Scientist: The target is a PASTA domain-containing protein from the Terrabacteria group, possibly just one domain of it: MEKPDVVLMNLPQVSQAVDDLATMLGIAPSTVDVVSVEMVIWPDGSLGCPQPGMAYPQVQQDGLRIRLTADTVLYEYHSGGRRAPFLCKAPTEPAPPGVGGEGS

The starting binder is a nanobody: QVQLQESGGGLVQAGGSLRLSCAASGRTSGILAMAWFRQTPGKEREFVAAISLSRGVKLYADSVKGRLTISRGNAKNTVSLQMNVLKPDDTAVYYCAAADESNPEDFDYWGQGTQVTVSS

The predicted pose of the binder on its target:
């Protein structure tokens, strides 16, 4: 229980998020640390990252919530569907696991 | 079979630093990740940090609060743990572990451990 999920660590989406953050900050990827990687269900097409004035498909999507640190600052990346992992500045919570969300 | 050998433990004053190293030997081509765990007497072994050997992705336990840094070493299948601003609570036996592709959900390979003692 208290061990890392090695399968999740090795997902390409995780290294893609690390590389994206490193590029954005102008730092080496080796200085970016992963805090957590979680498989989640996003309730709609915003992938837990709604933007003001945007409308989203109301379809649940499997995805990832990836939390990274660089220089002690926490960054959160989301992925889902065909979308590459992206930085989410105002995240919302994913759907609760296995409760009330059957079939969608 | 994979063998893991830790080194670099010792006695250090609070606020000091240590660098632990772990070298893997044997059938190492299938190793997906290497990790550090630690254990104090009477407590369960606690995850500290892990690194993917192929991708370099690093993951840390919340408890280490950015003071410990895992990295791949210069030698193949070697990892290190840089330990900074050490506290007495960091006193433990530190174990190197490896997860192999045949059972990626568990760390099946373990070193014998190296003692780190932080005095106040």
């Amino acid at each position: 229980m208290e061990k890392p999920d090695v399968v999740l660590m090795n997902l390409p989406q995780v290294s893609q998020a690390v590389d994206d953050l490193a590029t954005m900050l102008g730092i080496a990827p080796s200085t970016v640390d992963v805090v957590s990687v979680e498989m989640v269900i996003w309730p709609d097409g915003s992938l837990g990252c709604p933007q003001p004035g945007m409308a989203y498909p109301q379809v649940q999507q499997d995805g990832l919530r990836i939390r990274l640190t660089a220089d002690t600052v926490l960054y959160e990346y989301h992925s889902g569907g065909r979308r590459a992992p992206f930085l989410c500045k105002a995240p919302t919570e994913p759907a609760p696991p296995g409760v009330g969300g059957e079939g969608s | 079979q994979v063998q893991l050998q830790e080194s670099g433990g010792g006695l250090v004053q609070a606020g000091g630093s240590l660098r632990l190293s772990c070298a893997a030997s044997g059938r190492t081509s299938g190793i997906l990740a290497m990790a550090w765990f630690r254990q104090t007497p009477g407590k369960e072994r606690e995850f500290v940090a892990a690194i993917s050997l192929s991708r370099g992705v690093k993951l840390y336990a919340d408890s280490v609060k950015g003071r410990l840094t895992i990295s791949r070493g210069n030698a193949k299948n070697t990892v290190s743990l840089q330990m900074n601003v050490l506290k007495p609570d960091d006193t433990a036996v530190y174990y190197c572990a490896a997860a192999d592709e045949s059972n990626p959900e568990d760390f099946d390979y373990w070193g014998q451990g190296t003692q780190v003692t932080v005095s106040s």

How does it sit?

Colleague: Numbering each chain sequentially, the binder's CDR2 lies against the target's helical residues Met9, Asn10, Val14 and Ser15, and pairs backbone to backbone with the target's strand at Val34. CDR1, CDR3 and two framework phenylalanines cover the target's N-terminal stretch, including Lys3, Pro4, Val6 and Val7. The binder's Lys58 and Asp106 form salt bridges with the target's Asp33 and Lys3, respectively. All structures and effects on binding here are computed by a predictive model, and none is measured.

Scientist: What does the mutation L59F do in CDR2?

Colleague: It is predicted to be harmless, with no real gain. Leu59 rests on the target's Pro4, Met9, Val34 and Val35. Phenylalanine keeps the first three and trades Val35 for Met1 and Val37. This greasy patch seems to accept a ring without rewarding it.

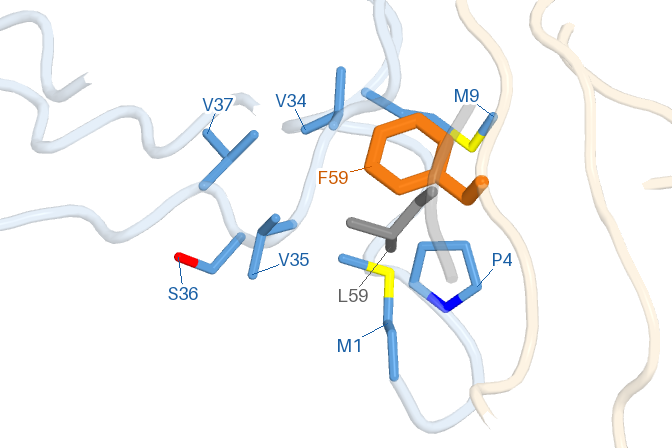
L59F beside the target's Pro4, Met9 and Val34, with the old side chain in gray, the new one in orange and target residues in blue. These views use one predicted model apiece and draw its polar contacts as dashes; the text follows the consensus of the predictions, so the two can differ.

Scientist: And P104F, in CDR3?

Colleague: Computed binding goes down sharply. Pro104 leans on the target's Val7, whereas the mutant has no reliable placement on the target. Proline restricts the backbone, so replacing it may loosen the loop.

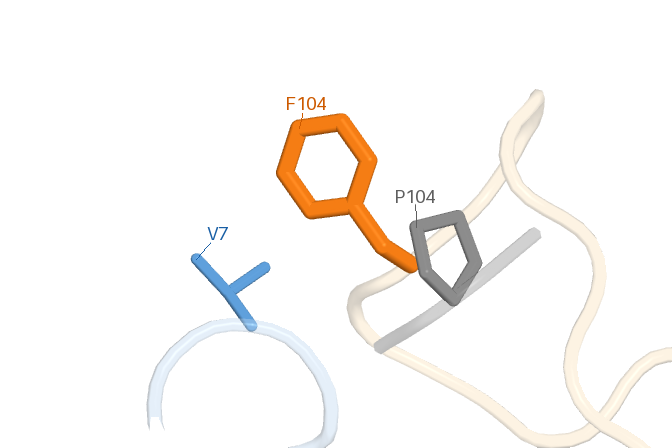
P104F with the target's Val7.

Scientist: What about R55V in CDR2?

Colleague: It scores below the parent sequence. Arg55 hydrogen-bonds to the target's Ser15 and the backbone of Asn10, and lies against Pro12. The mutant's pose is uncertain, but valine is short and cannot make side-chain hydrogen bonds, a plausible handicap on this polar surface.

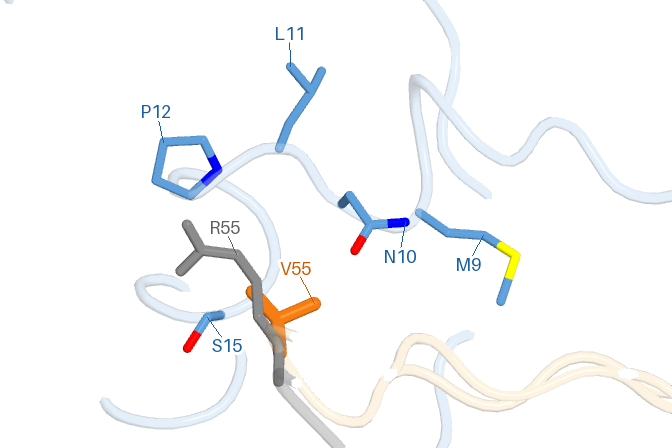
R55V near the target's Asn10, Pro12 and Ser15.

Scientist: How does A99F fare in CDR3?

Colleague: It is predicted to be very harmful. Ala99 sets its methyl group against the target's Val6, and with phenylalanine the model cannot settle on a complex. There may be no room for a ring there.

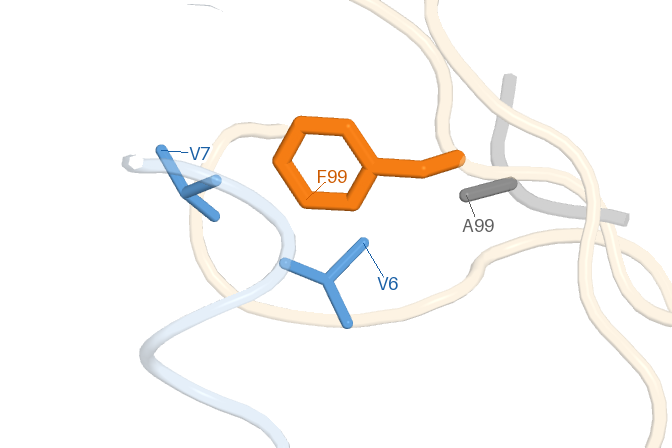
A99F with the target's Val6 and Val7.

Scientist: What happens with P104W?

Colleague: The mutant is far inferior by the score. No dependable pose shows what replaces proline's contact with the target's Val7. Like phenylalanine, tryptophan offers more hydrophobic surface but gives up the backbone restraint.

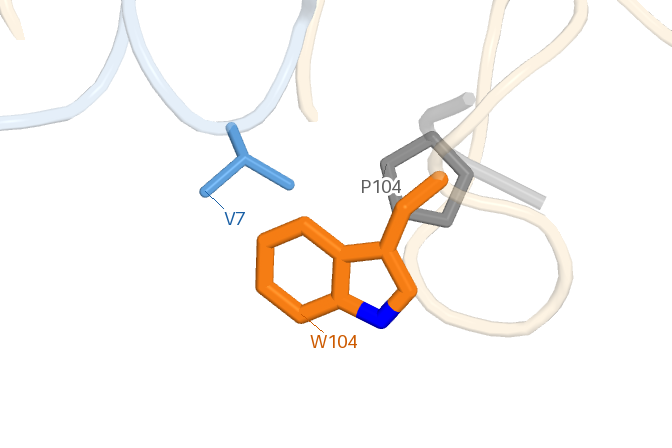
P104W beside the target's Val7.

Scientist: And F107P, in the same loop?

Colleague: It is predicted to bind much more weakly. Phe107 covers the target's Pro4 and Val6, and the mutant cannot be placed with confidence. Proline removes the aromatic ring and a backbone NH, so both packing and loop shape could suffer.

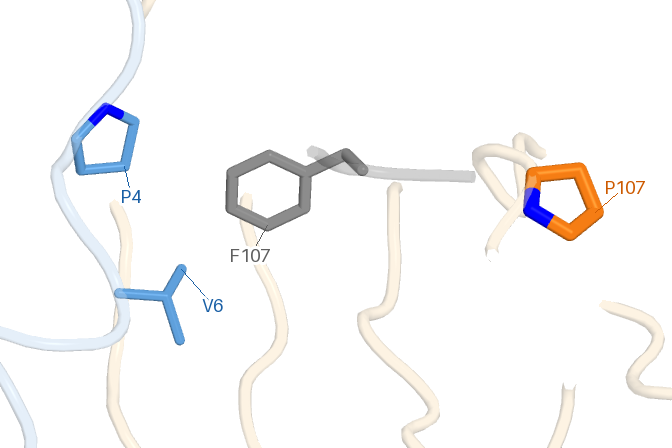
F107P laid onto the earlier design's pose, with the target's Pro4 and Val6.

Scientist: What does L59V do?

Colleague: It is predicted to be helpful, and this mutant becomes the parent sequence. Valine keeps leucine's contacts with the target's Pro4, Met9 and Val34, dropping Val35 and adding Met1. The binder's Phe47 reaches the target's Glu2, while its Phe107 leaves Pro4. Those shifts also occur with L59F, so they don't explain the gain. Valine's preference for strand geometry might contribute.

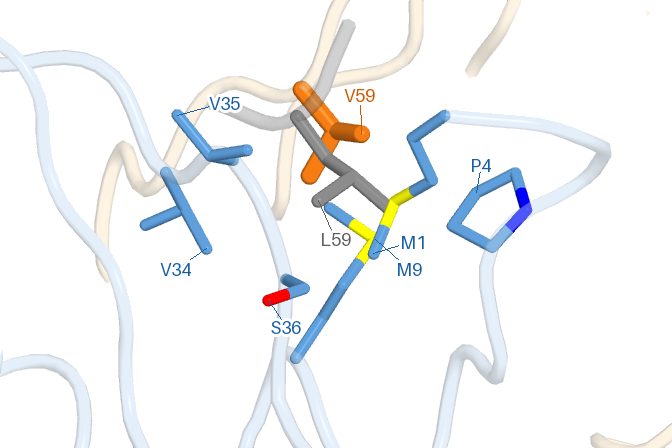
L59V among the target's Met1, Pro4, Met9 and Val34.

Scientist: With Val59 in place, how is P104M?

Colleague: Computed binding goes down. Methionine touches the target's Val7 just as proline does, and the binder's Phe107 regains the target's Pro4. The contacts don't account for the drop, which fits the idea that proline matters through loop shape.

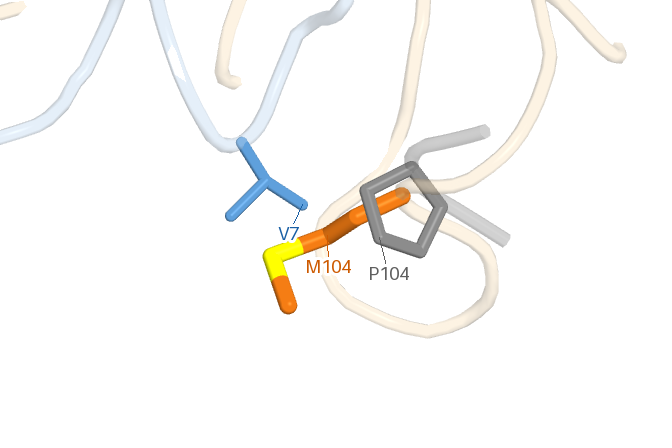
P104M next to the target's Val7.

Scientist: What about V57Y in CDR2?

Colleague: It is predicted to bind much more tightly, so the parent sequence now carries both L59V and V57Y. Val57 touches the target's Val14, Ser15 and Val34. Tyrosine keeps those, adds Met9, Val18 and Val32, and hydrogen-bonds to the backbone of Met9. It appears to fill a hydrophobic hollow between helix and strand while supplying a polar anchor.

The pose shifts too. The binder's Leu32 and Ala33 leave the target's Val6 for Asn10 and Met9, respectively, and the binder's Phe47 moves from Glu2 onto Val6.

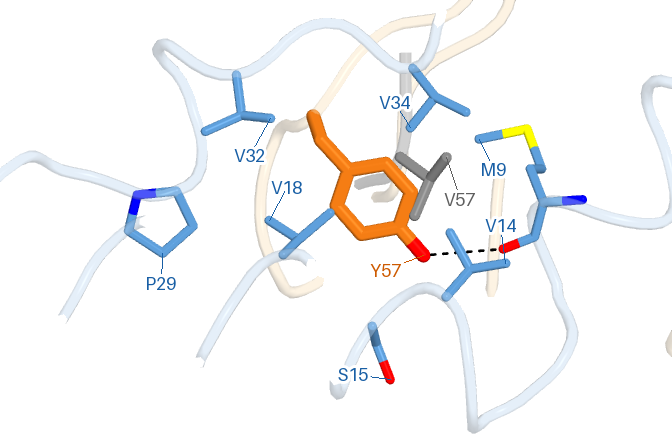
V57Y amid the target's Met9, Val14, Ser15, Val18, Val32 and Val34.

Scientist: How does R55Y compare with that parent sequence?

Colleague: It scores far below it. In the current pose, Arg55 forms a salt bridge with the target's Asp19, lies against Ser15 and Pro29, and makes a backbone hydrogen bond with Ser30. Tyrosine only rests on Ser15 and Asp19. The binder's Lys58 also loses its bonds to the target's backbone at Ser30 and Val32, suggesting that arginine helps hold the neighbouring strand pairing together.

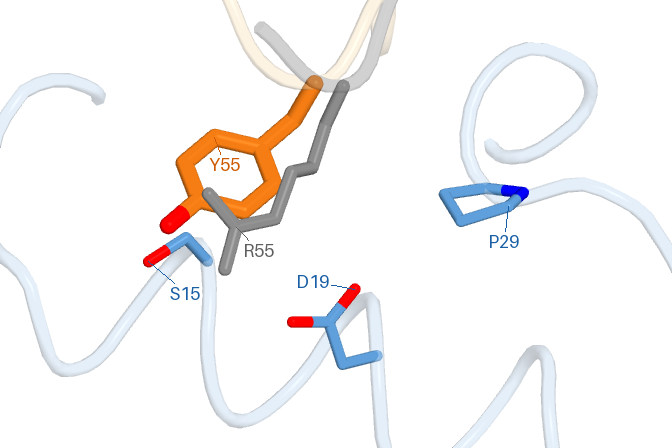
R55Y with the target's Ser15, Asp19 and Pro29.

Scientist: And Y57F?

Colleague: That mutation is predicted to be very harmful. Phenylalanine could in principle cover the same target valines, yet no convincing pose emerges. Only the hydroxyl is missing, which points to tyrosine's hydrogen bond with the target's Met9 backbone as a key part of the fit.

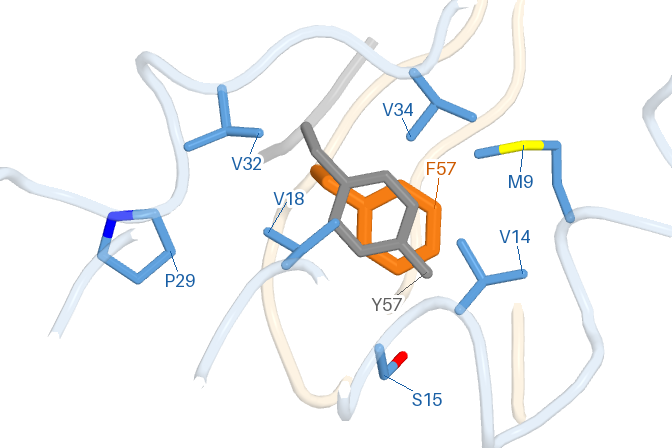
Y57F among the target's Met9, Val14, Val18, Val32 and Val34.

Scientist: What is the effect of F107L?

Colleague: Computed binding falls steeply. Phe107 now sits on the target's Val6 and Val7, while the leucine mutant has no trustworthy position. Since proline also does badly here, the broad, flat ring may be needed, beyond simple hydrophobicity.

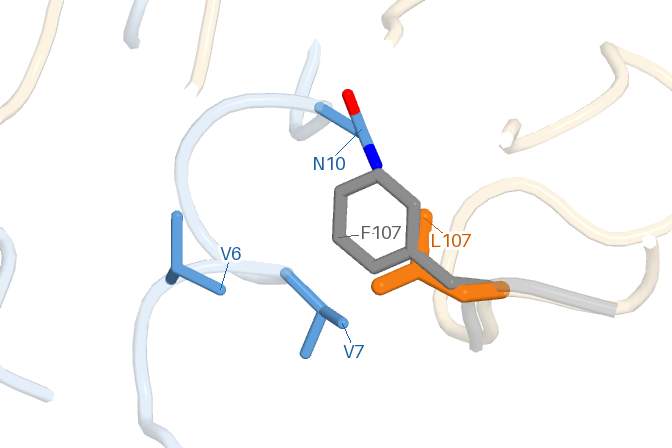
F107L overlaid on the earlier design's pose, near the target's Val6, Val7 and Asn10.

Scientist: How about P104D?

Colleague: By the score it is greatly inferior. In this parent sequence, Pro104 hydrogen-bonds through its backbone to the target's Asn10. Aspartate has the same carbonyl to offer, but the complex becomes uncertain. Aromatic, aliphatic and acidic replacements all lose, so proline's rigidity is the likely common factor.

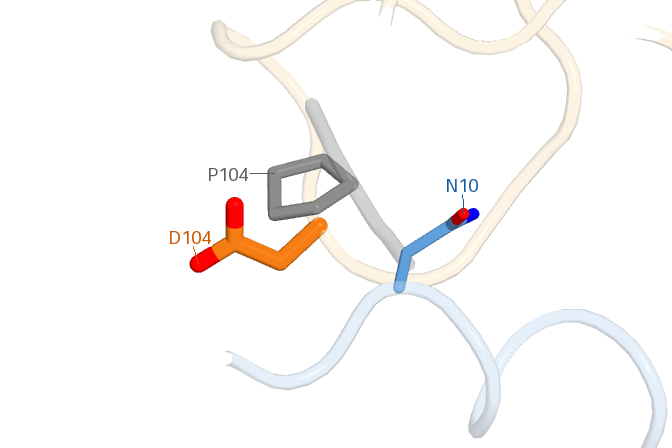
P104D placed on the earlier design's pose, with the target's Asn10.

Scientist: What does R55G give?

Colleague: The mutant is predicted to bind far more weakly. Glycine only grazes the target's Pro29 and Ser30, and the salt bridge to Asp19 is gone. The binder's Lys58 again loses its backbone bond to the target's Val32. Lost charge and added flexibility could both contribute.

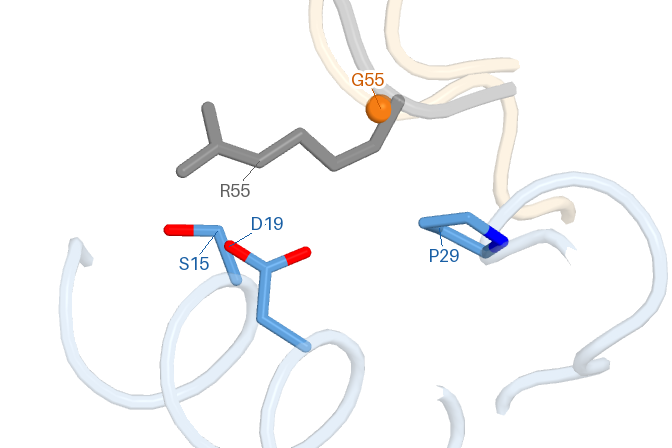
R55G near the target's Ser15, Asp19 and Pro29.

Scientist: And E105D, in CDR3?

Colleague: It scores well below the parent sequence. Glu105 only brushes the target's Val7, yet shortening it by one methylene, with the charge intact, leaves no credible pose. So faint a contact doesn't explain so large an effect.

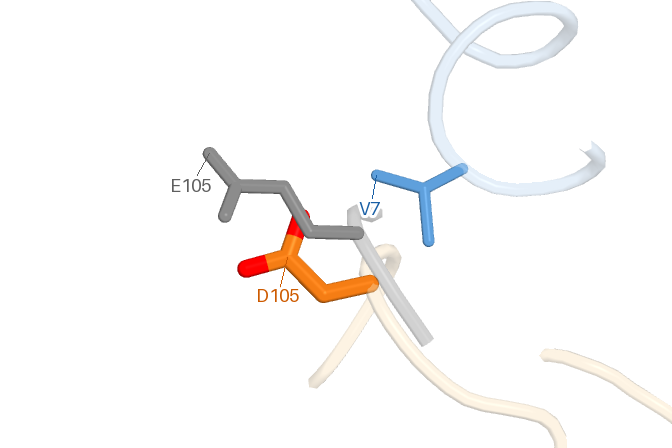
E105D beside the target's Val7.

Scientist: What about I51S in CDR2?

Colleague: Computed binding drops a long way. Ile51 has only marginal contact with the target's Met9, and the mutant's placement is unresolved. This position usually faces a nanobody's core, so a small polar serine may undermine the support for CDR2.

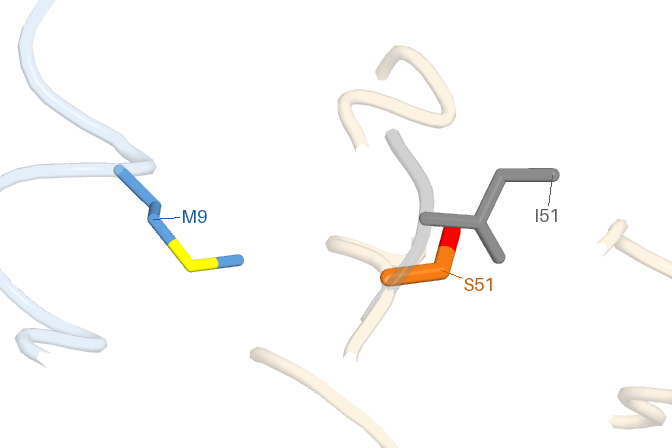
I51S with the target's Met9.

Scientist: How does E105I do?

Colleague: It is predicted to be strongly harmful. Isoleucine might seem a better partner than glutamate for the target's nearby Val7, but the model finds no firm arrangement. With aspartate losing too, glutamate may serve the loop's own structure, though the contacts cannot confirm that.

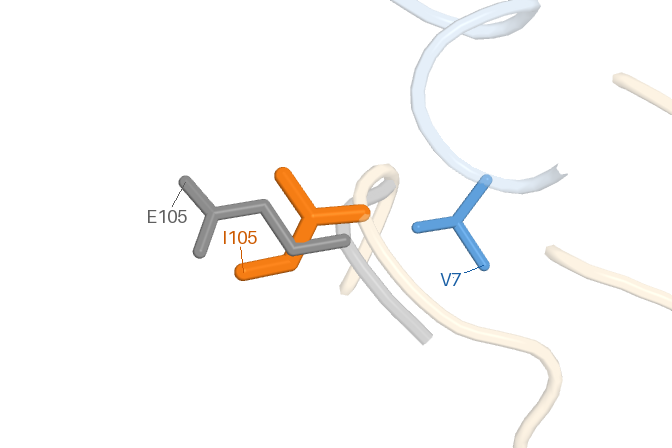
E105I superimposed on the earlier design's pose, with the target's Val7.

Scientist: And L32I, in CDR1?

Colleague: Computed binding is essentially unchanged, and the parent sequence keeps leucine. Both isomers rest against the target's Asn10. The binder's Ala33 loses its contact with the target's Met9, at no evident cost.

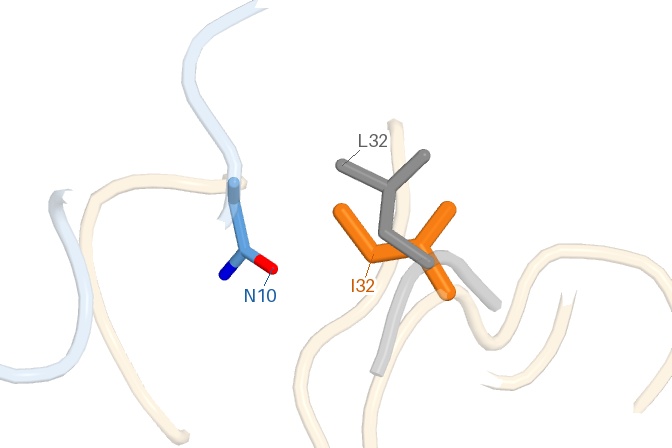
L32I next to the target's Asn10.

Scientist: What happens with R55M?

Colleague: It is far inferior by the score, and no reliable complex is found. Methionine is long and flexible like arginine, but cannot form the salt bridge with the target's Asp19. Every replacement tried here lacks arginine's charged, hydrogen-bonding tip, which is probably what this position needs.

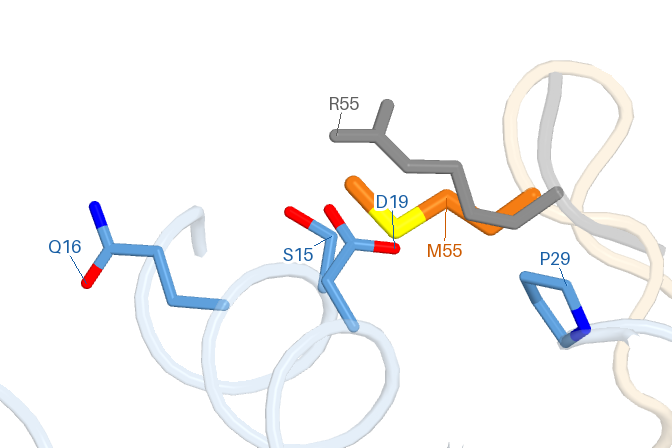
R55M laid onto the earlier design's pose, near the target's Ser15, Asp19 and Pro29.

Scientist: Which design comes out best overall?

Colleague: The one carrying V57Y and L59V. It scores far above the start, although its predicted interface is only moderately confident. Its sequence is: QVQLQESGGGLVQAGGSLRLSCAASGRTSGILAMAWFRQTPGKEREFVAAISLSRGYKVYADSVKGRLTISRGNAKNTVSLQMNVLKPDDTAVYYCAAADESNPEDFDYWGQGTQVTVSS

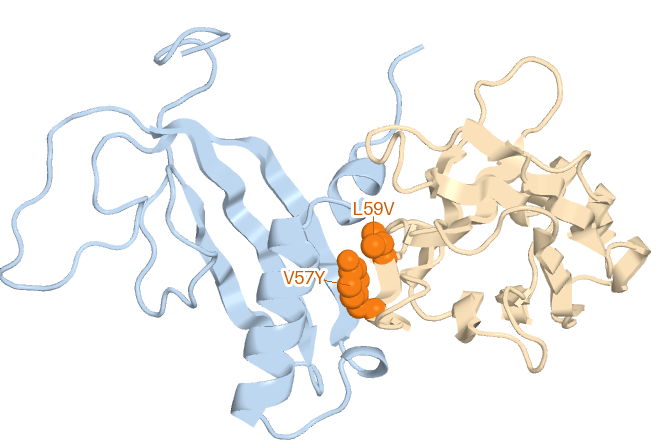
The whole final complex, with the target in pale blue, the binder in pale orange and the side chains that differ from the start as orange spheres.

Scientist: So what does this target want from a binder?

Colleague: The predictions favor an interface centred on CDR2. Tyr57 fills the hollow around the target's Val14, Val18, Val32 and Val34 and bonds to the Met9 backbone, apparently needing both ring and hydroxyl. Arg55 supplies a positive charge for the target's Asp19, Lys58 pairs with the target's strand through its backbone, and a compact Val59 sits on the target's Met9 and Val34.

In CDR3, they favor an aromatic Phe107 over the target's Val6 and Val7, and a rigid Pro104. The binder's position 32 accepts leucine or isoleucine. They argue against uncharged residues at binder position 55, removing the hydroxyl at 57, and, at least in the starting pose, a bulky ring at 99. The binder's Ile51 and Glu105 are also best kept: they hardly touch the target, yet every replacement tried is predicted to weaken binding greatly.